How does a protein grip a helix lined with glutamates? Carboxylates are comfortable in water and costly to bury, and at this site they lay side by side with hydrophobic residues. The target was a predicted metal-binding protein, and the binder was a nanobody, numbered here sequentially along its chain. Every verdict on binding came from a computed assessment of a modelled complex, with neither structures nor outcomes measured.

The target sequence: MGMKIGILHCLEATKVCAGCGCLDAFNLKKGSFTEYAKDDVLAAYFTCNGCKKQNCASPKEDKGMIEKVKRLQSEGIDVVHVGVCCENADGGFCERIEEIVEMIELKGIQIKNRTHV

The starting nanobody: QVQLVESGGGLVQAGGSLRLSCAASGAIDSLRYMTWFRQAPGKEREFVAAVNLNYGSTTYLPSVKGRFTISRDNAKNTVYLQMSSLKPEDTAVYYCGGILKGSISILDEVAYWGQGTQVTVSS

Modelled complex:
Amino acid sequence: MGMKIGILHCLEATKVCAGCGCLDAFNLKKGSFTEYAKDDVLAAYFTCNGCKKQNCASPKEDKGMIEKVKRLQSEGIDVVHVGVCCENADGGFCERIEEIVEMIELKGIQIKNRTHV
Amino acid sequence: QVQLVESGGGLVQAGGSLRLSCAASGAIDSLRYMTWFRQAPGKEREFVAAVNLNYGSTTYLPSVKGRFTISRDNAKNTVYLQMSSLKPEDTAVYYCGGILKGSISILDEVAYWGQGTQVTVSS
């Protein structure tokens, strides 16, 4: 059985990003996906559901995010990559992404940084 | 470089309390998390708690949540682990860890480790 991979990306970035870079990188095993084999599959592609600019609840209190994390477990997702679009201009990560990553990682799902790079 | 020094370990009766300290020095502005891990004899190192140095949020291993509290002294670059209601299964060497600003994982990307401090909980 191949691995099941997910990609977490920034909701705000989806206003301009069609996902082509991340999907191309996975399909061609480029960027952060070079170690994956042909039978490894992309099985989740999901957003952070919003941020403080949109007055969103903390991920740990966000019923939608709680449901997404439960679904990652039930679907057998082995690893989630955090897209480059989740990085701040200063090279850090927004608080919401960091909290979501904590939620996922403590459920036993591996976290890796970046996608097409 | 970052140096991490733990203190506060010791022997305590079950149900008791201890407070661990981790003092950070050197290039501490390079860190985004400080963490506690523990390792019992013959077992793998296990995540215990983390504090985000930028946002202040805390995360805990489920089995210690409610019993352990990680906190930070704003002035001293020191992180504490207050442990209460201690059980014999909490016996381990406790390690302080530092995670760099470029890292995202709190479990797999610890860049700096302290020497460890022994905590022994007797029944």

The target's helix presented E95, E98, E99, E102 and E105 alongside V101 and L106, with F93 in the preceding loop. All three CDRs of the nanobody reached this surface, as did its framework residue F47. In each round, a script made one or two swaps in the incumbent, the best design up to that point.

## Round 1: S57R/D108E

S57R/D108E outperformed the starting design in silico. In CDR2, S57 had only grazed the target's E102, whereas arginine formed salt bridges with E95, E98 and E102 and lay against E98 and E99. In CDR3, D108 had sat near the like charge of target E105, while the longer glutamate hydrogen-bonded to target Q110. Binder Y33 lost its hydrogen bond to E98. Either swap could have supplied the gain, and both were carried forward.

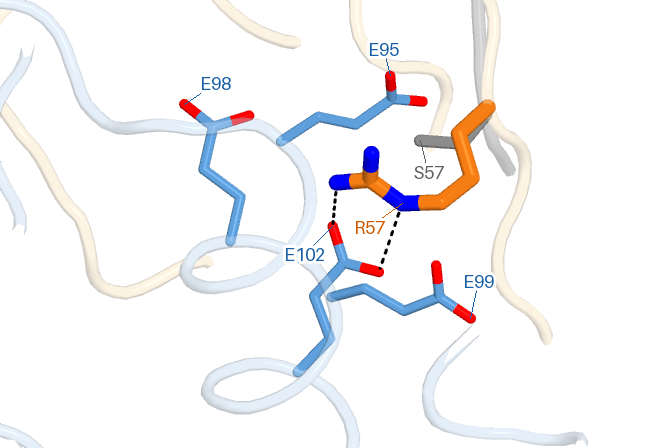
S57R is shown with the old side chain in gray, the new one in orange, and target residues E95, E98, E99 and E102 in blue. The close-ups each come from a single predicted structure, whose polar contacts are dashed; only those that persist from model to model count as bonds in the text.

## Round 2: Y55D/G102N

With Y55D/G102N, predicted affinity fell. Y55, in CDR2, had hydrogen-bonded to the backbone of target F93 and rested on E95 and E98. Aspartate gave that up and put a negative charge beside those glutamates, and binder R57 lost its bridge to E95. The new asparagine in CDR3 merely brushed the target. Repulsion was a plausible cause, though the swaps were not separated.

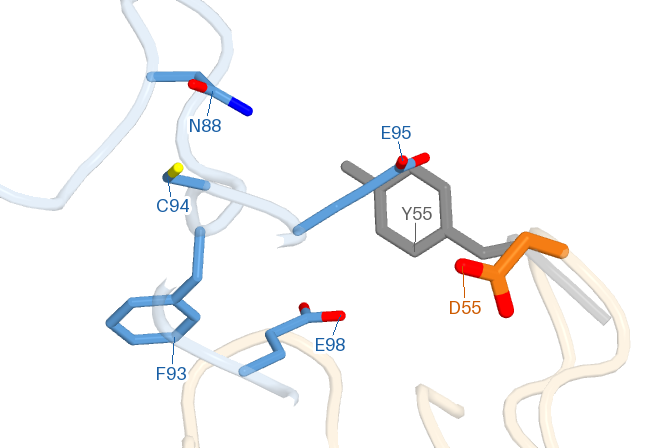
Y55D appears with target residues N88, F93, C94, E95 and E98.

## Round 3: R57K/I104F

R57K/I104F came out far behind in the prediction. R57 had bridged the target's glutamates, and I104 in CDR3 had nestled against target V82, F93 and V101. Lysine keeps the charge but offers fewer hydrogen-bond donors, and phenylalanine needs more room. With no reliable model of the complex, neither swap could be singled out.

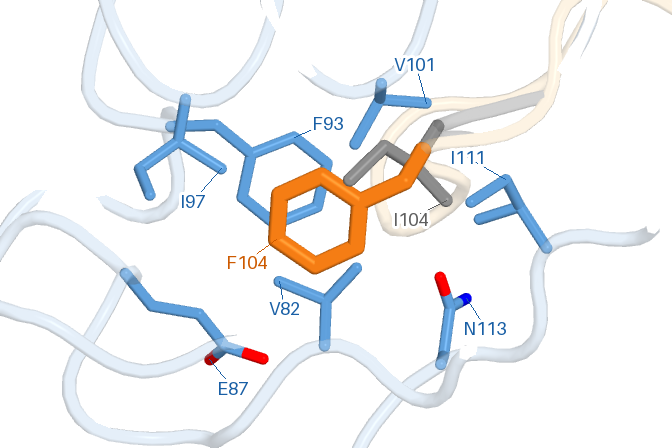
I104F is drawn among target residues V82, E87, F93, I97, V101, I111 and N113.

## Round 4: R57W

The calculation strongly disfavored R57W, and the binding geometry became uncertain. Tryptophan could not reproduce arginine's salt bridges to target E95, E98 and E102. A bulky, neutral ring was presumably a poor match for that cluster of carboxylates.

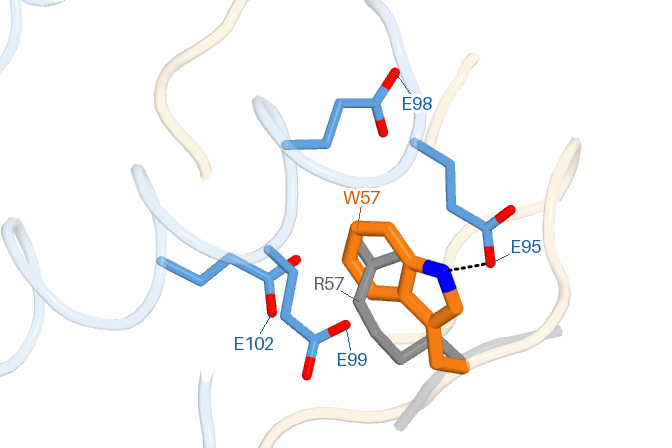
R57W is seen beside the target's E95, E98, E99 and E102.

## Round 5: G102D

G102D was predicted to be severely damaging, leaving no dependable pose. This CDR3 glycine had scarcely reached target F93, so its contacts did not explain the result. Added negative charge or an altered loop shape might have mattered, although asparagine here had still allowed a pose in round 2.

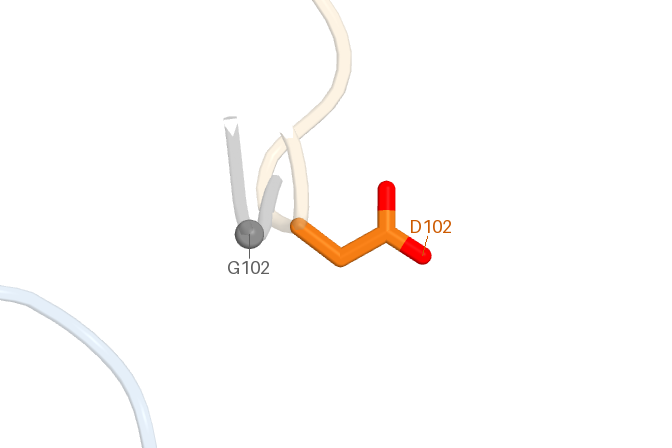
G102D is laid onto the earlier design's pose, with no target residue near enough to draw.

## Round 6: G102A/I106L

Predicted affinity dropped steeply with G102A/I106L, and the nanobody could not be placed with confidence. Binder I106 had leaned on target E102 while its backbone hydrogen-bonded to E105. Both swaps looked mild, but adding a methyl to glycine and moving isoleucine's branch point both change backbone preferences. Either could have disturbed CDR3.

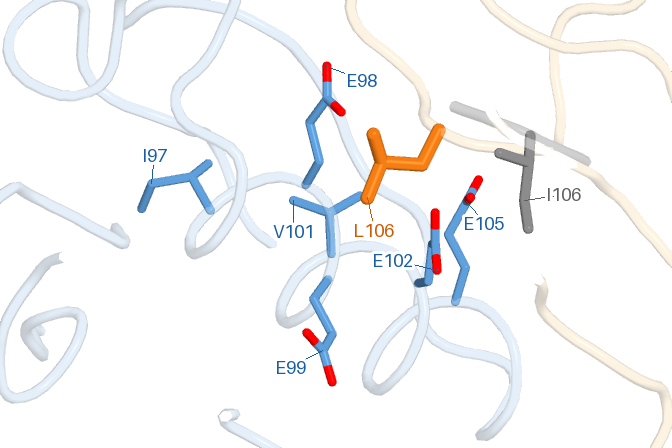
I106L, overlaid on the earlier design's pose, is shown with target I97, E98, E99, V101, E102 and E105.

## Round 7: Y55G/S105G

Y55G/S105G underperformed the incumbent in silico. Binder position 55 lost its hold on target F93, E95 and E98 and made no lasting contact. In CDR3, S105 had hydrogen-bonded to target E105, which glycine only skimmed. Each swap removed an interaction, so both may have contributed.

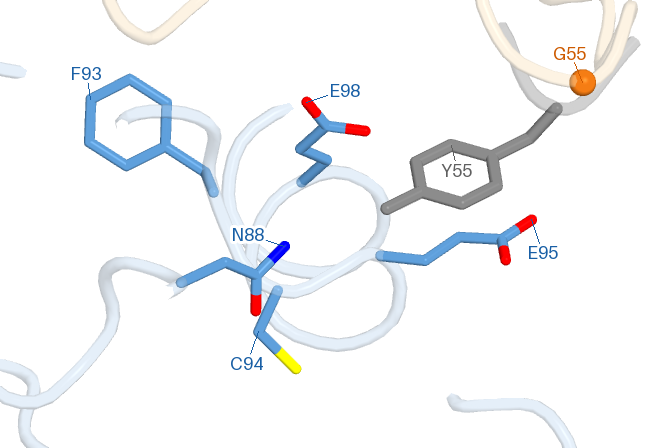
Y55G is pictured near target N88, F93, C94, E95 and E98.

## Round 8: I104V

I104V was heavily disfavored by the calculation, which found no convincing arrangement of the complex. Valine is just one carbon smaller than the isoleucine that had packed against target V82, F93 and V101. Because this swap stood alone, it suggested that the hydrophobic patch needed isoleucine's full reach.

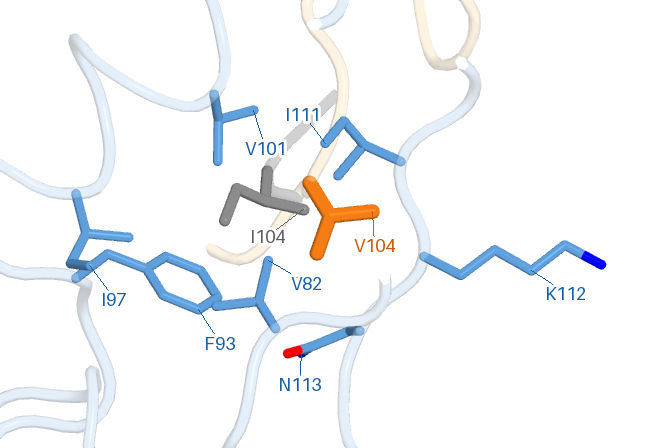
I104V is placed on the earlier design's pose, amid target V82, F93, I97, V101, I111, K112 and N113.

## Round 9: R57N

R57N came out behind in the prediction. The short, neutral amide made only glancing contact with target E99 and E102, and the salt bridges disappeared. New hydrogen bonds, from binder Y33 to target E98 and binder Y55 to target N88, evidently did not compensate. This isolated a benefit of arginine, probably its combination of length and charge.

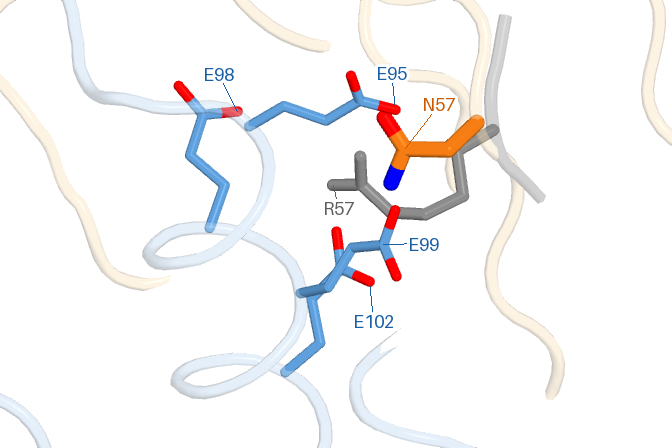
R57N is displayed with E95, E98, E99 and E102 of the target.

## Round 10: L107Y

For L107Y, predicted affinity fell sharply and no trustworthy pose emerged. The CDR3 leucine had rested against target E105. A larger, stiffer aromatic side chain may have fitted badly there, although that one contact hardly accounted for so large a loss.

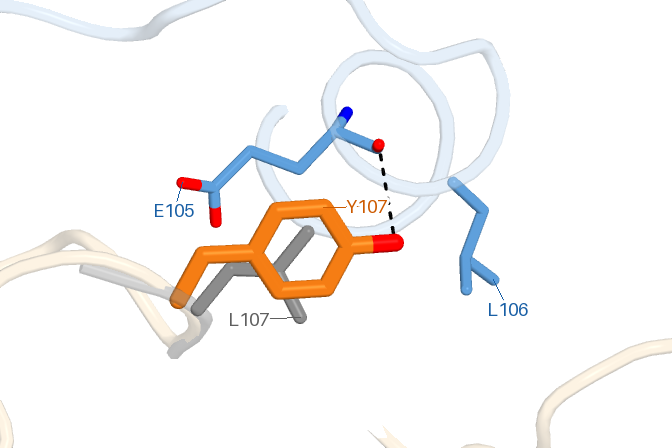
L107Y is shown next to target E105 and L106.

## Round 11: R57S/L107K

R57S/L107K badly underperformed in silico, without a credible docked structure. Restoring serine removed the arginine that bridged the target's glutamates, while lysine replaced the leucine lying on target E105. The starting design had managed with serine, which cast suspicion on the lysine or the combination. Offering a positive charge near a glutamate was not enough.

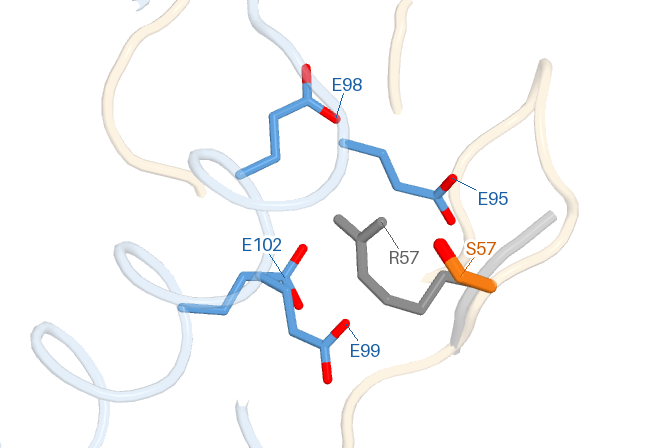
R57S is superimposed on the earlier design's pose, with target E95, E98, E99 and E102.

## Round 12: S105H

S105H was predicted to be highly damaging, and the nanobody's placement became unclear. Serine's small hydroxyl had hydrogen-bonded to target E105. Histidine can also donate a hydrogen bond, but its ring may have been too large to do so in the same space.

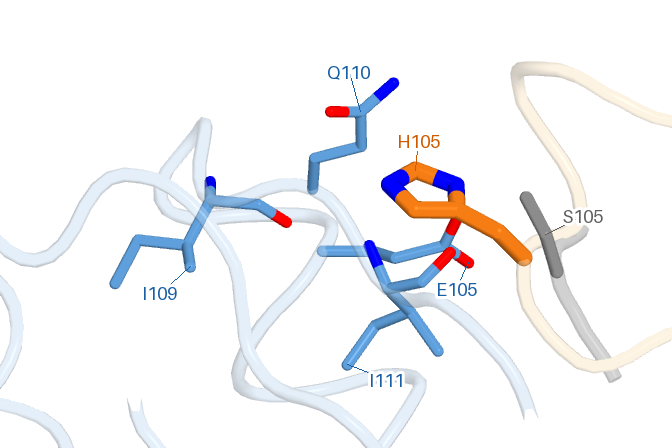
S105H, set onto the earlier design's pose, appears with target E105, I109, Q110 and I111.

## Round 13: Y33R

Predicted affinity rose with Y33R. In CDR1, tyrosine's hydrogen bond to target E102 became a salt bridge, which likely suited the carboxylate better. Binder R32 gained a hydrogen bond to the backbone of target F93 as Y55 lost its own, and binder I104 added packing against target E98. This design became the incumbent.

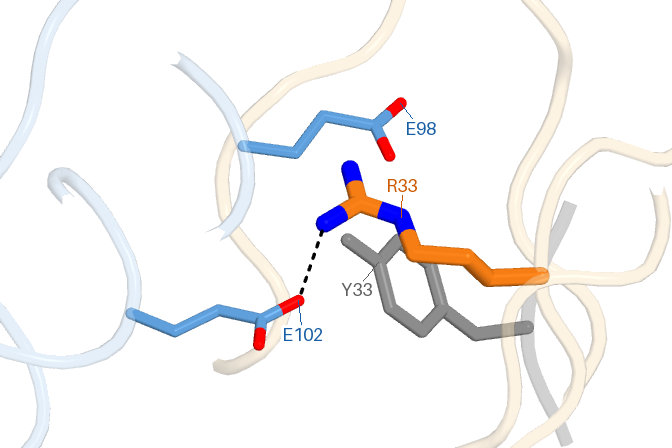
Y33R is drawn with the target's E98 and E102.

## Round 14: R32Y/R57H

R32Y/R57H was predicted to be tolerated, finishing about level with the incumbent, which stayed in place. In CDR1, tyrosine gave up R32's bonds to target F93 and E98. Histidine lost R57's salt bridges but packed against target E99 and hydrogen-bonded to E102. Meanwhile binder R33 picked up a bridge to E98, and Y55 regained the F93 backbone and touched target C94. The neighbors seemed to cover for the missing arginines.

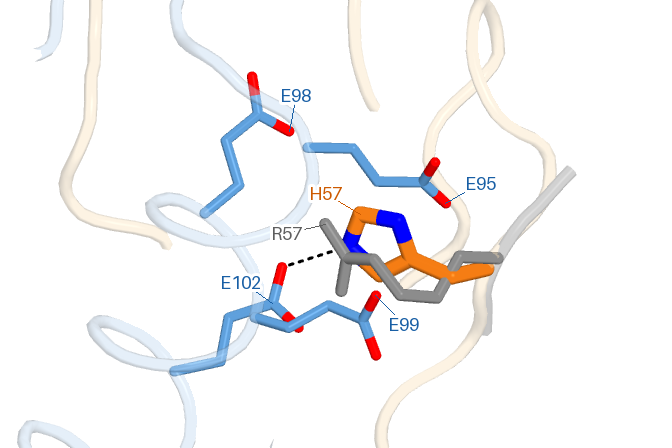
R57H is viewed alongside target E95, E98, E99 and E102.

## Round 15: K101H

K101H fell far behind in the prediction, with no well-defined complex. This CDR3 lysine had only brushed target G91, so direct contacts offered no explanation. Its charge or its role in shaping the loop may have mattered.

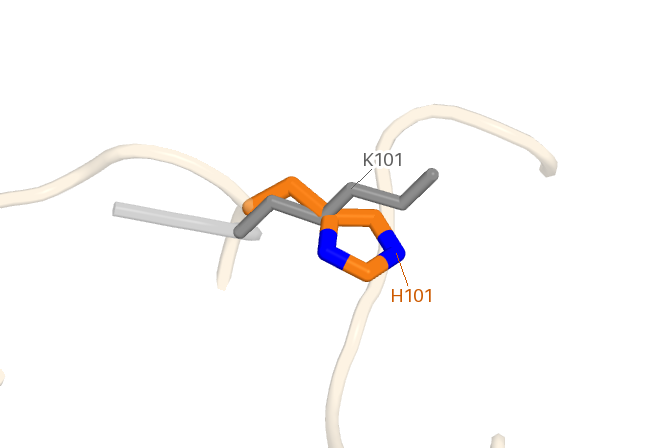
K101H is mapped onto the earlier design's pose, where no target residue lies close enough to be drawn.

## Round 16: Y55K/E108L

The calculation disfavored Y55K/E108L. Lysine found no stable partner where tyrosine had lain against target E95. Leucine traded the hydrogen bond to target Q110 for packing and a backbone hydrogen bond with E105. The pose shifted, with CDR3 gaining packing along the helix while binder R32 and R33 lost their bridges to target E98 and E102. That exchange probably cost more than it returned.

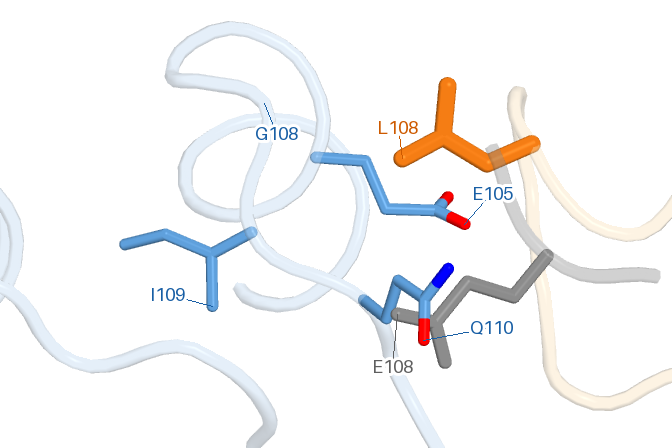
E108L is shown with the old binder laid onto the new pose, near target E105, G108, I109 and Q110.

## Round 17: Y55I/E108T

Y55I/E108T came out ahead in the prediction. Isoleucine kept tyrosine's packing against target E95, while threonine let go of Q110 and scarcely met E105. Binder R32 gained a salt bridge to E95 and N52 a hydrogen bond to it, although R57 lost its bridge there and its packing on E98. The smaller residue at 55 may have opened access to E95, or removing an acid may have helped near this acidic surface. Both swaps were kept.

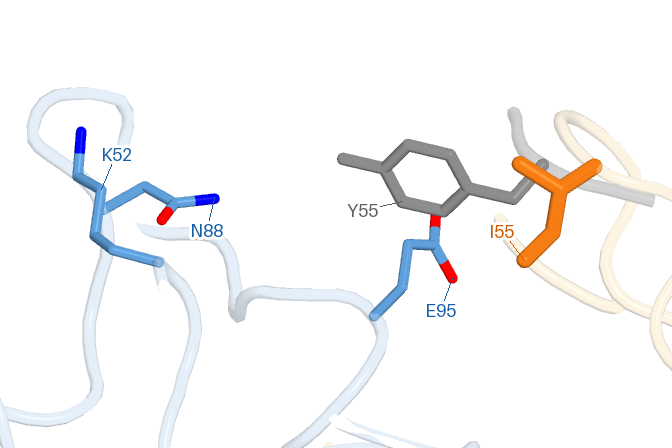
Y55I appears with target residues K52, N88 and E95.

## The final design

The design from round 17 was the best overall. It carried Y33R/Y55I/S57R/D108T relative to the start, which it far outperformed in silico, and its interface was modelled with confidence.

Its sequence: QVQLVESGGGLVQAGGSLRLSCAASGAIDSLRRMTWFRQAPGKEREFVAAVNLNIGRTTYLPSVKGRFTISRDNAKNTVYLQMSSLKPEDTAVYYCGGILKGSISILTEVAYWGQGTQVTVSS

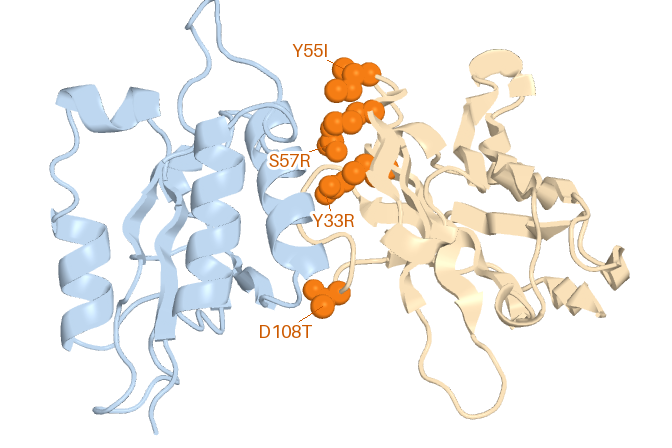
The whole final complex shows the target in pale blue and the binder in pale orange, with side chains that differ from the start as orange spheres.

## What the target wanted

The predictions favored long, positively charged side chains in CDR1 and CDR2, facing the target's glutamates. Binder R32 paired with E95 and E98, R33 with E102, and R57 with E98, E99 and E102, supported by hydrogen bonds from binder N52 and T59. Not every arginine was indispensable, since tyrosine at 32 with histidine at 57 held level once R33 was present. Binder position 55 did best with a side chain that could pack on target E95, and designs with aspartate, glycine or lysine there trailed, each alongside another swap.

In CDR3, the calculation favored keeping the existing fit: isoleucine at 104 against target F93 and V101, a small hydroxyl at 105 for target E105, and aliphatic I106 and L107 along the helix. Position 108 was more accommodating, and the best design had a small, neutral threonine there. The changes to avoid, on these predictions, were tryptophan or asparagine at 57, a shorter side chain at 104, and rings at 105 or 107. Binder K101 and G102 were also best left alone, despite making almost no contact with the target.